# Designing a minibinder against a HEPN domain protein

A surface of helices lined with aromatic and aliphatic side chains, with charges scattered among them, poses a problem of fit: a partner has to cover the oily parts without stranding polar groups away from water. The site here was such a surface, on a MAE-28990/MAE-18760-like HEPN domain-containing protein from Rhodocyclaceae. Every structure and effect on binding below is a model's prediction, presumably sensible but never measured.

Target: MWKEVDVADHPDIAQGVIESFVDEFFDREHTYPNMHRSAMLLTLYSFFEATLAFYCELLRKCLNIRAPMAKSGSAIAYRAWLEKSADVDFSSANQYWTEIDHFRELRNSVVHAYGDIGAKVSLETYIKQSPHISFSEIGLGYCHTMGKSFELAPSFVGHATEVIAVFFEKLTDGMRHLFPLSENDIVVALTHHYELEDQKMCAEIKALGSNPSIADVMRHIL

Starting binder: MDELAEEYADDPDKFRERAKAEVGAHPGEGSPDDLEAFQRLMDRALKLLRELIDSFEIAKRRR

Predicted starting complex, target first:
Amino acid sequence: MWKEVDVADHPDIAQGVIESFVDEFFDREHTYPNMHRSAMLLTLYSFFEATLAFYCELLRKCLNIRAPMAKSGSAIAYRAWLEKSADVDFSSANQYWTEIDHFRELRNSVVHAYGDIGAKVSLETYIKQSPHISFSEIGLGYCHTMGKSFELAPSFVGHATEVIAVFFEKLTDGMRHLFPLSENDIVVALTHHYELEDQKMCAEIKALGSNPSIADVMRHIL
Amino acid sequence: MDELAEEYADDPDKFRERAKAEVGAHPGEGSPDDLEAFQRLMDRALKLLRELIDSFEIAKRRR
Repeated sequence: MWKEVDVADHPDIAQGVIESFVDEFFDREHTYPNMHRSAMLLTLYSFFEATLAFYCELLRKCLNIRAPMAKSGSAIAYRAWLEKSADVDFSSANQYWTEIDHFRELRNSVVHAYGDIGAKVSLETYIKQSPHISFSEIGLGYCHTMGKSFELAPSFVGHATEVIAVFFEKLTDGMRHLFPLSENDIVVALTHHYELEDQKMCAEIKALGSNPSIADVMRHIL
Repeated sequence: MDELAEEYADDPDKFRERAKAEVGAHPGEGSPDDLEAFQRLMDRALKLLRELIDSFEIAKRRR
């Protein structure tokens, strides 16, 4: 507890108390909220990598693919395996992949450089164009960095989760050709899951178009 | 790795618990909106994995 007599008699102690209060207020109002969103960035990217690895293992098992998975455990290695060994089509997912790779770069800056992005032109361009990320002189509380730092807006986590979710939706669509289903396969699946009448089921299948995936069928009915 | 994939596909609560462990976050430290968004992402990913497994099982019956 601060004593009024101590402040008057010890101006260097009073300055120290004031500086400690300013630091605590800054931490509470700025540093801690920014650190929390940065922790969510780390979490979201770890989830992305773990889920991608799960897709690799699922396809390896389901398609009985003999090519071994890469040992590195990185998203880049998992994508390479999915494209080259599992024949997954990334074309519709690629724009979301590009943005998620910027999330990796941001995560690396948090982990290794206190939010300093260095001189990475592609990352700078991404940040300049994003409404969810801004440049910051302070970053994660270090005011003296010589490079550029970033700060995550309150909207960042909601945006990043949507980008990752849509990526996996497009990635799953890029796997459709690996499980070609006939109209009869779909009819059998509908019968087993929902006990629909044959006439009603035929109408629902026709509403899906000429070559729907099981995912399209399940989304239509559910 | 093989057992892990099967385990998560059969038990969605295990997938959620693993994702929470990866977060390492304390529930009271996150924004409610941010935690809800992450929960929604996990649920969407799990649904996609179930649909993929179902598609495989149907295709396997025809082979």

The binder had 63 residues in three helices. Helix 3 supplied most of the interface, running from the target's M40 and F47 to its F179 and beyond. Each candidate was built on the current lead, the best design so far, and compared with it. Substitutions always refer to the binder.

## 1. M42Q

M42Q, in helix 3, came out ahead in the prediction and became the current lead. Glutamine lay against the target's F47, as methionine had, while binder V23 lost target T43 and binder E51 lost its salt bridge to target R219. An amide can sit beside an aromatic ring, but these contacts did not explain the gain.

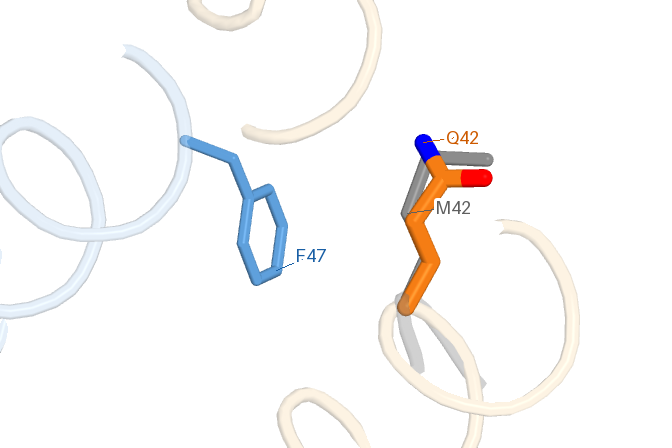
M42Q beside target F47, with the old side chain in gray, the new one in orange and target residues in blue. In every panel, a dashed line is a polar contact in that particular model; the text follows the consensus of the predictions, so the two can differ.

## 2. E29H+E36R+S55R

E29H+E36R+S55R left predicted binding about the same and was set aside. Loop residue 29 exchanged a backbone hydrogen bond to target H36 for packing against it, and residue 36 in helix 3 made no lasting contact either way. Farther along that helix, S55 had only grazed the target's F179, L181 and I214. Arginine packed against them and hydrogen-bonded to target N211 and nearby backbone, but approached the target's R176, whose like charge may have offset any benefit.

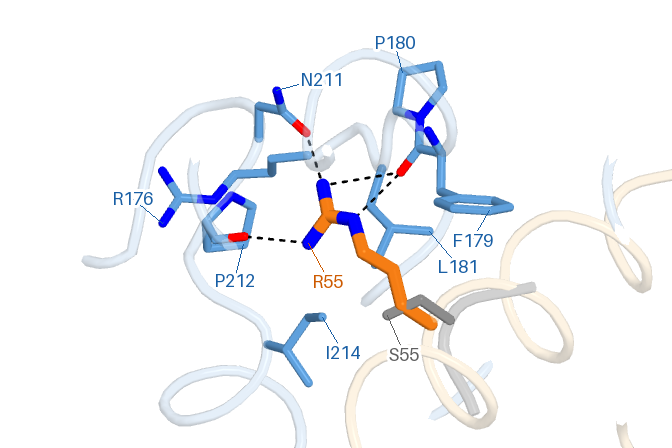
S55R among target R176, F179, L181, N211 and I214.

## 3. A25E

With A25E, in helix 2, the prediction hardly moved, and the current lead stood. Alanine had brushed target T43, whereas glutamate found no regular partner, presumably leaving its charge in water.

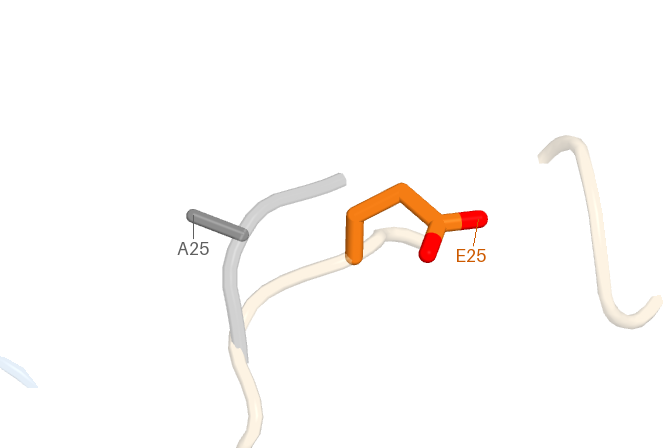
A25E, with no target residue near enough to be drawn.

## 4. E29H

E29H alone made no appreciable difference to the modelled interface and was not kept. The loop's backbone hydrogen bond to target H36 gave way to a glancing contact, suggesting that little depended on it.

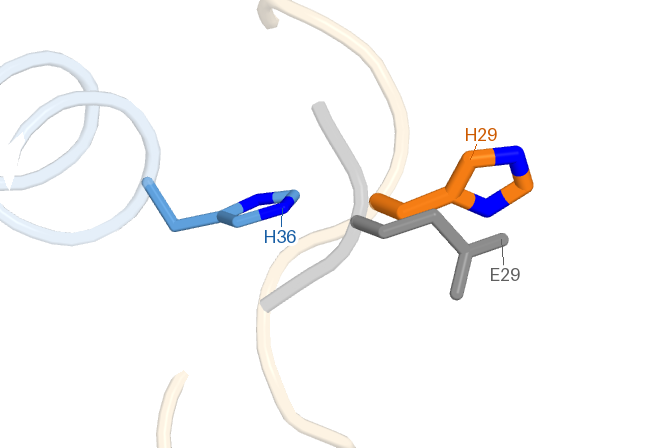
E29H next to target H36.

## 5. A9V+D34F+L48V

The modelled interface deteriorated sharply with A9V+D34F+L48V, which was discarded. Residue 9 in helix 1 stayed off the target. In helix 3, F34 added the target's M40, T43 and L44 to aspartate's contact with V157, and V48 kept leucine's partners, target F168, E169 and T172. Yet the binder shifted, and its F38 lost target M40. The new ring may have crowded its neighbor, or the shorter valine may have fitted less snugly.

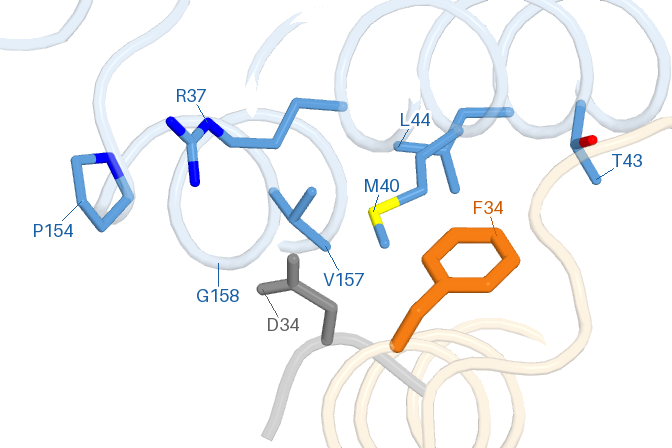
D34F near target M40, T43, L44 and V157.

## 6. E6K+A37R+L41A

E6K+A37R+L41A was far less likely to bind, by the model, and was dropped. No reliable bound arrangement emerged. Previously, E6 in helix 1 had skimmed target K61, while in helix 3 A37 had touched target T161 and L41 had nestled among target F47, T161, I164 and A165. Removing that leucine's bulk was a plausible cause, though the two charge changes could have contributed.

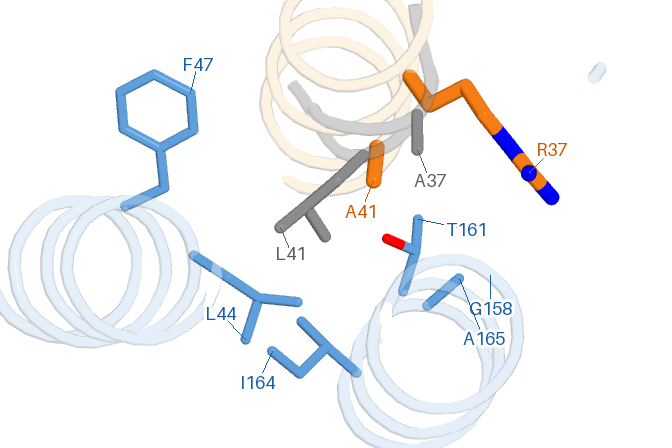
L41A and A37R with target F47, T161, I164 and A165.

## 7. L52E

L52E, in helix 3, was predicted to weaken binding greatly and went no further. Leucine had rested against the target's Y55, L58 and F179; glutamate left these for target T172 and M175. This single substitution argued that the patch needed a hydrophobic partner, probably because it offered a carboxylate little in return for shedding water.

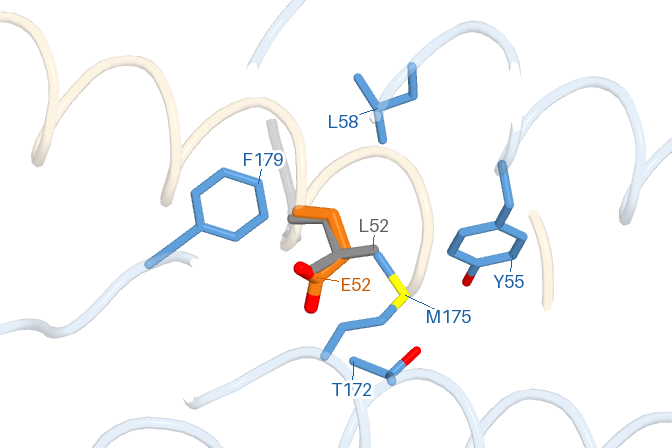
L52E amid target Y55, L58, T172, M175 and F179.

## 8. R18E+E22N+E29V

R18E+E22N+E29V came out roughly level in the prediction, so the current lead remained. In helix 2, residue 18 gave up packing on target F54 and a salt bridge to target E57, and residue 22 lost a faint touch on target A50. In the loop, V29 grazed target M40 instead of bonding to H36. Binder E51 regained target R219, so either the losses mattered little or gains elsewhere balanced them.

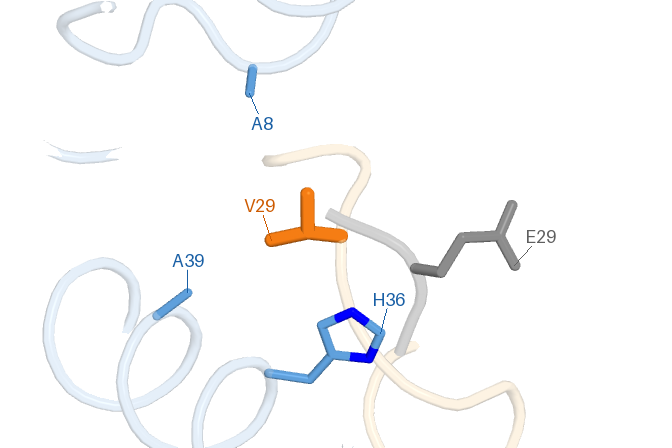
E29V near target A8, H36 and A39.

## 9. Y8L+H26F+E29H

The modelled interface improved with Y8L+H26F+E29H, and all three were carried forward. Residue 8 in helix 1 had no persistent contact before or after. In the loop, H26 had also been unengaged, but phenylalanine settled against the target's T43, S46, F47 and A50. H29 left target H36 to pack on A39 and M40 and hydrogen-bond to T43. Since E29H alone had been neutral, the ring at 26 may have secured the loop where histidine became useful, although H26F was never tested separately.

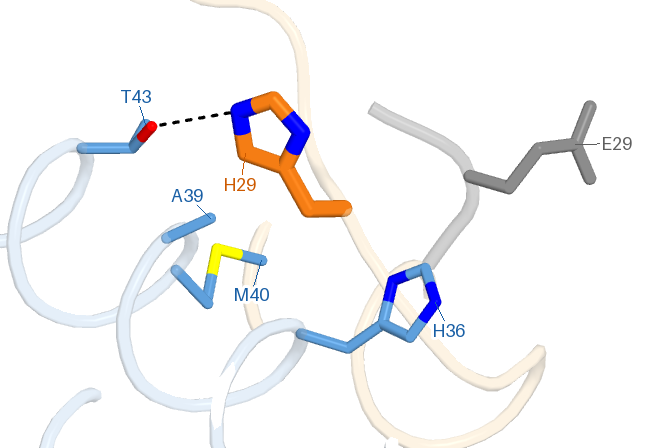
E29H with target H36, A39, M40 and T43, the old binder superimposed on the new pose.

## 10. A45G

A45G, in helix 3, fell far behind in the prediction and was rejected. Alanine's light contact with target F47 vanished, binder F26 lost target S46 and F47, and binder F15 lost target L58. That was a large effect for one methyl group. Glycine favors helices poorly, so it may have loosened the binder's own structure as well as leaving a gap.

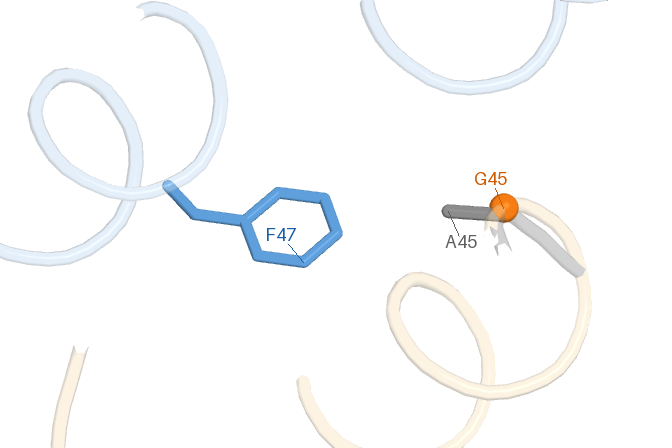
A45G opposite target F47.

## 11. F26Q+A37H+R44K

F26Q+A37H+R44K was predicted to weaken binding severely, and the current lead held. Glutamine lost all of the ring's contacts at loop position 26, and the binder moved. In helix 3, H37 still touched target T161, but K44 only brushed target E169, where arginine had bridged both E162 and E169 and lain against A165. Lysine keeps the charge but lacks arginine's broad hydrogen-bonding group. The change at 26 or at 44 could have been costly, but neither was isolated.

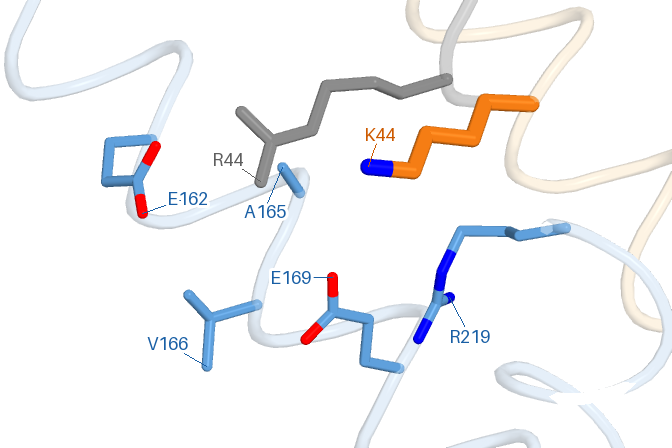
R44K near target E162, A165 and E169.

## 12. A5R+L49F

A5R+L49F came out behind in the prediction and was not retained. In helix 1, R5 merely skimmed target K61 and N64, little more than alanine had done. In helix 3, F49 added target T51 to leucine's partners F54 and Y55, but binder F26 lost target S46 and F47. The bulkier ring may have disturbed neighboring packing.

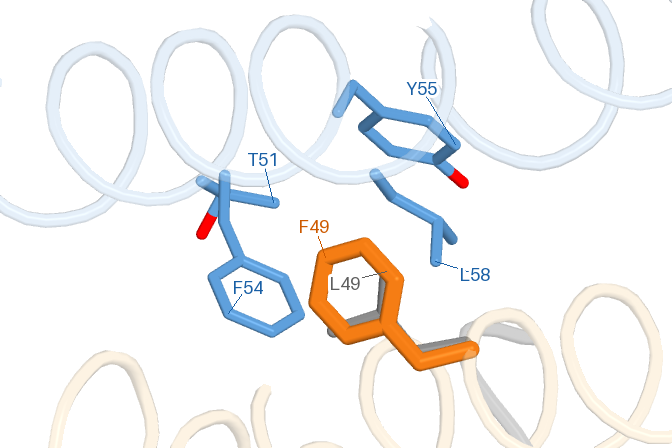
L49F against target T51, F54, Y55 and L58.

## 13. F38M+I53A

F38M+I53A, both in helix 3, made binding less likely by the model and was abandoned. Methionine kept the target's M40 and L44 but lost T43 and F47; alanine still touched target L58. The binder shifted, and helix 2 lost contacts with target F47, F54 and L58. Perhaps the smaller side chains supported that helix less well.

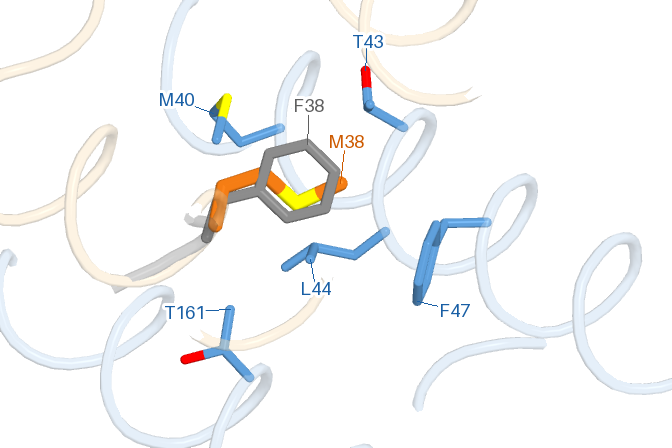
F38M among target M40, T43, L44 and F47.

## 14. Q42A

The modelled interface deteriorated with Q42A, in helix 3, so glutamine stayed. Alanine still touched target F47, but the binder moved and helix 2 lost the same contacts as in the preceding candidate. Length alone could not account for glutamine's advantage, since methionine had also done worse; its shape and polarity together may have suited the position.

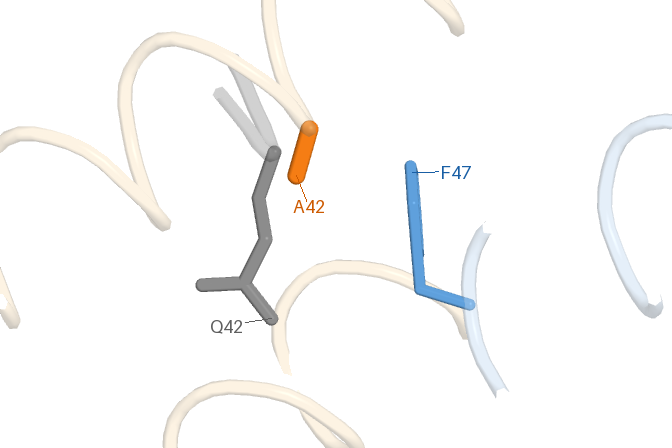
Q42A beside target F47.

## 15. K14D+A37M

K14D+A37M was predicted to strengthen binding and became the current lead. Residue 14 in helix 2 made no lasting target contact in either form. In helix 3, methionine reached the target's V157 and G158, where alanine had touched T161. Binder V23 gained target F54, and binder D34 picked up target M40 as H29 lost it. Methionine's flexible, nonpolar chain offered the more direct explanation, but an indirect effect of K14D remained possible.

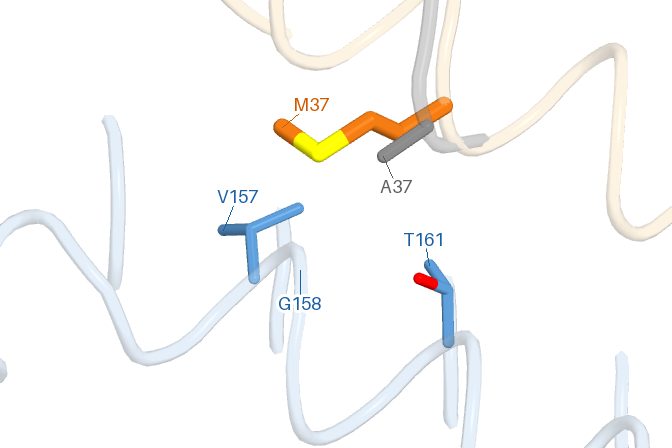
A37M with target V157, G158 and T161.

## What the predictions favor

The best design overall combined Y8L+K14D+H26F+E29H+A37M+Q at 42 (M42Q). It came out far ahead of the start in the prediction, with a confidently modelled interface.

Final binder: MDELAEELADDPDDFRERAKAEVGAFPGHGSPDDLEMFQRLQDRALKLLRELIDSFEIAKRRR

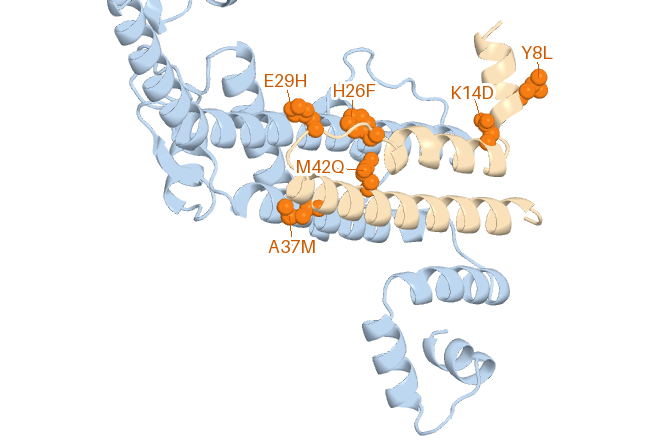
The final complex, with the target in pale blue, the binder in pale orange and side chains that differ from the start as orange spheres.

The predictions favor a hydrophobic stripe along binder helix 3: F38 and L41 around the target's F47, L48 against its F168, and L49, L52, I53 and F56 over its F54, Y55, L58 and F179. Helix 2 helps cover target F47 and F54 through F15, A19 and V23. Single substitutions support leucine at binder position 52, alanine at 45 and glutamine at 42. Combined substitutions suggest, less firmly, an aromatic ring at 26, methionine at 37, and arginine at 44 facing target E162 and E169.

The model disfavors a carboxylate at 52, glycine at 45 and alanine at 42. Candidates that trimmed the hydrophobic stripe, or put new rings at 34 or 49, also fared worse, though always with other changes present. Extra contacts appear useful only when the surrounding packing stays seated.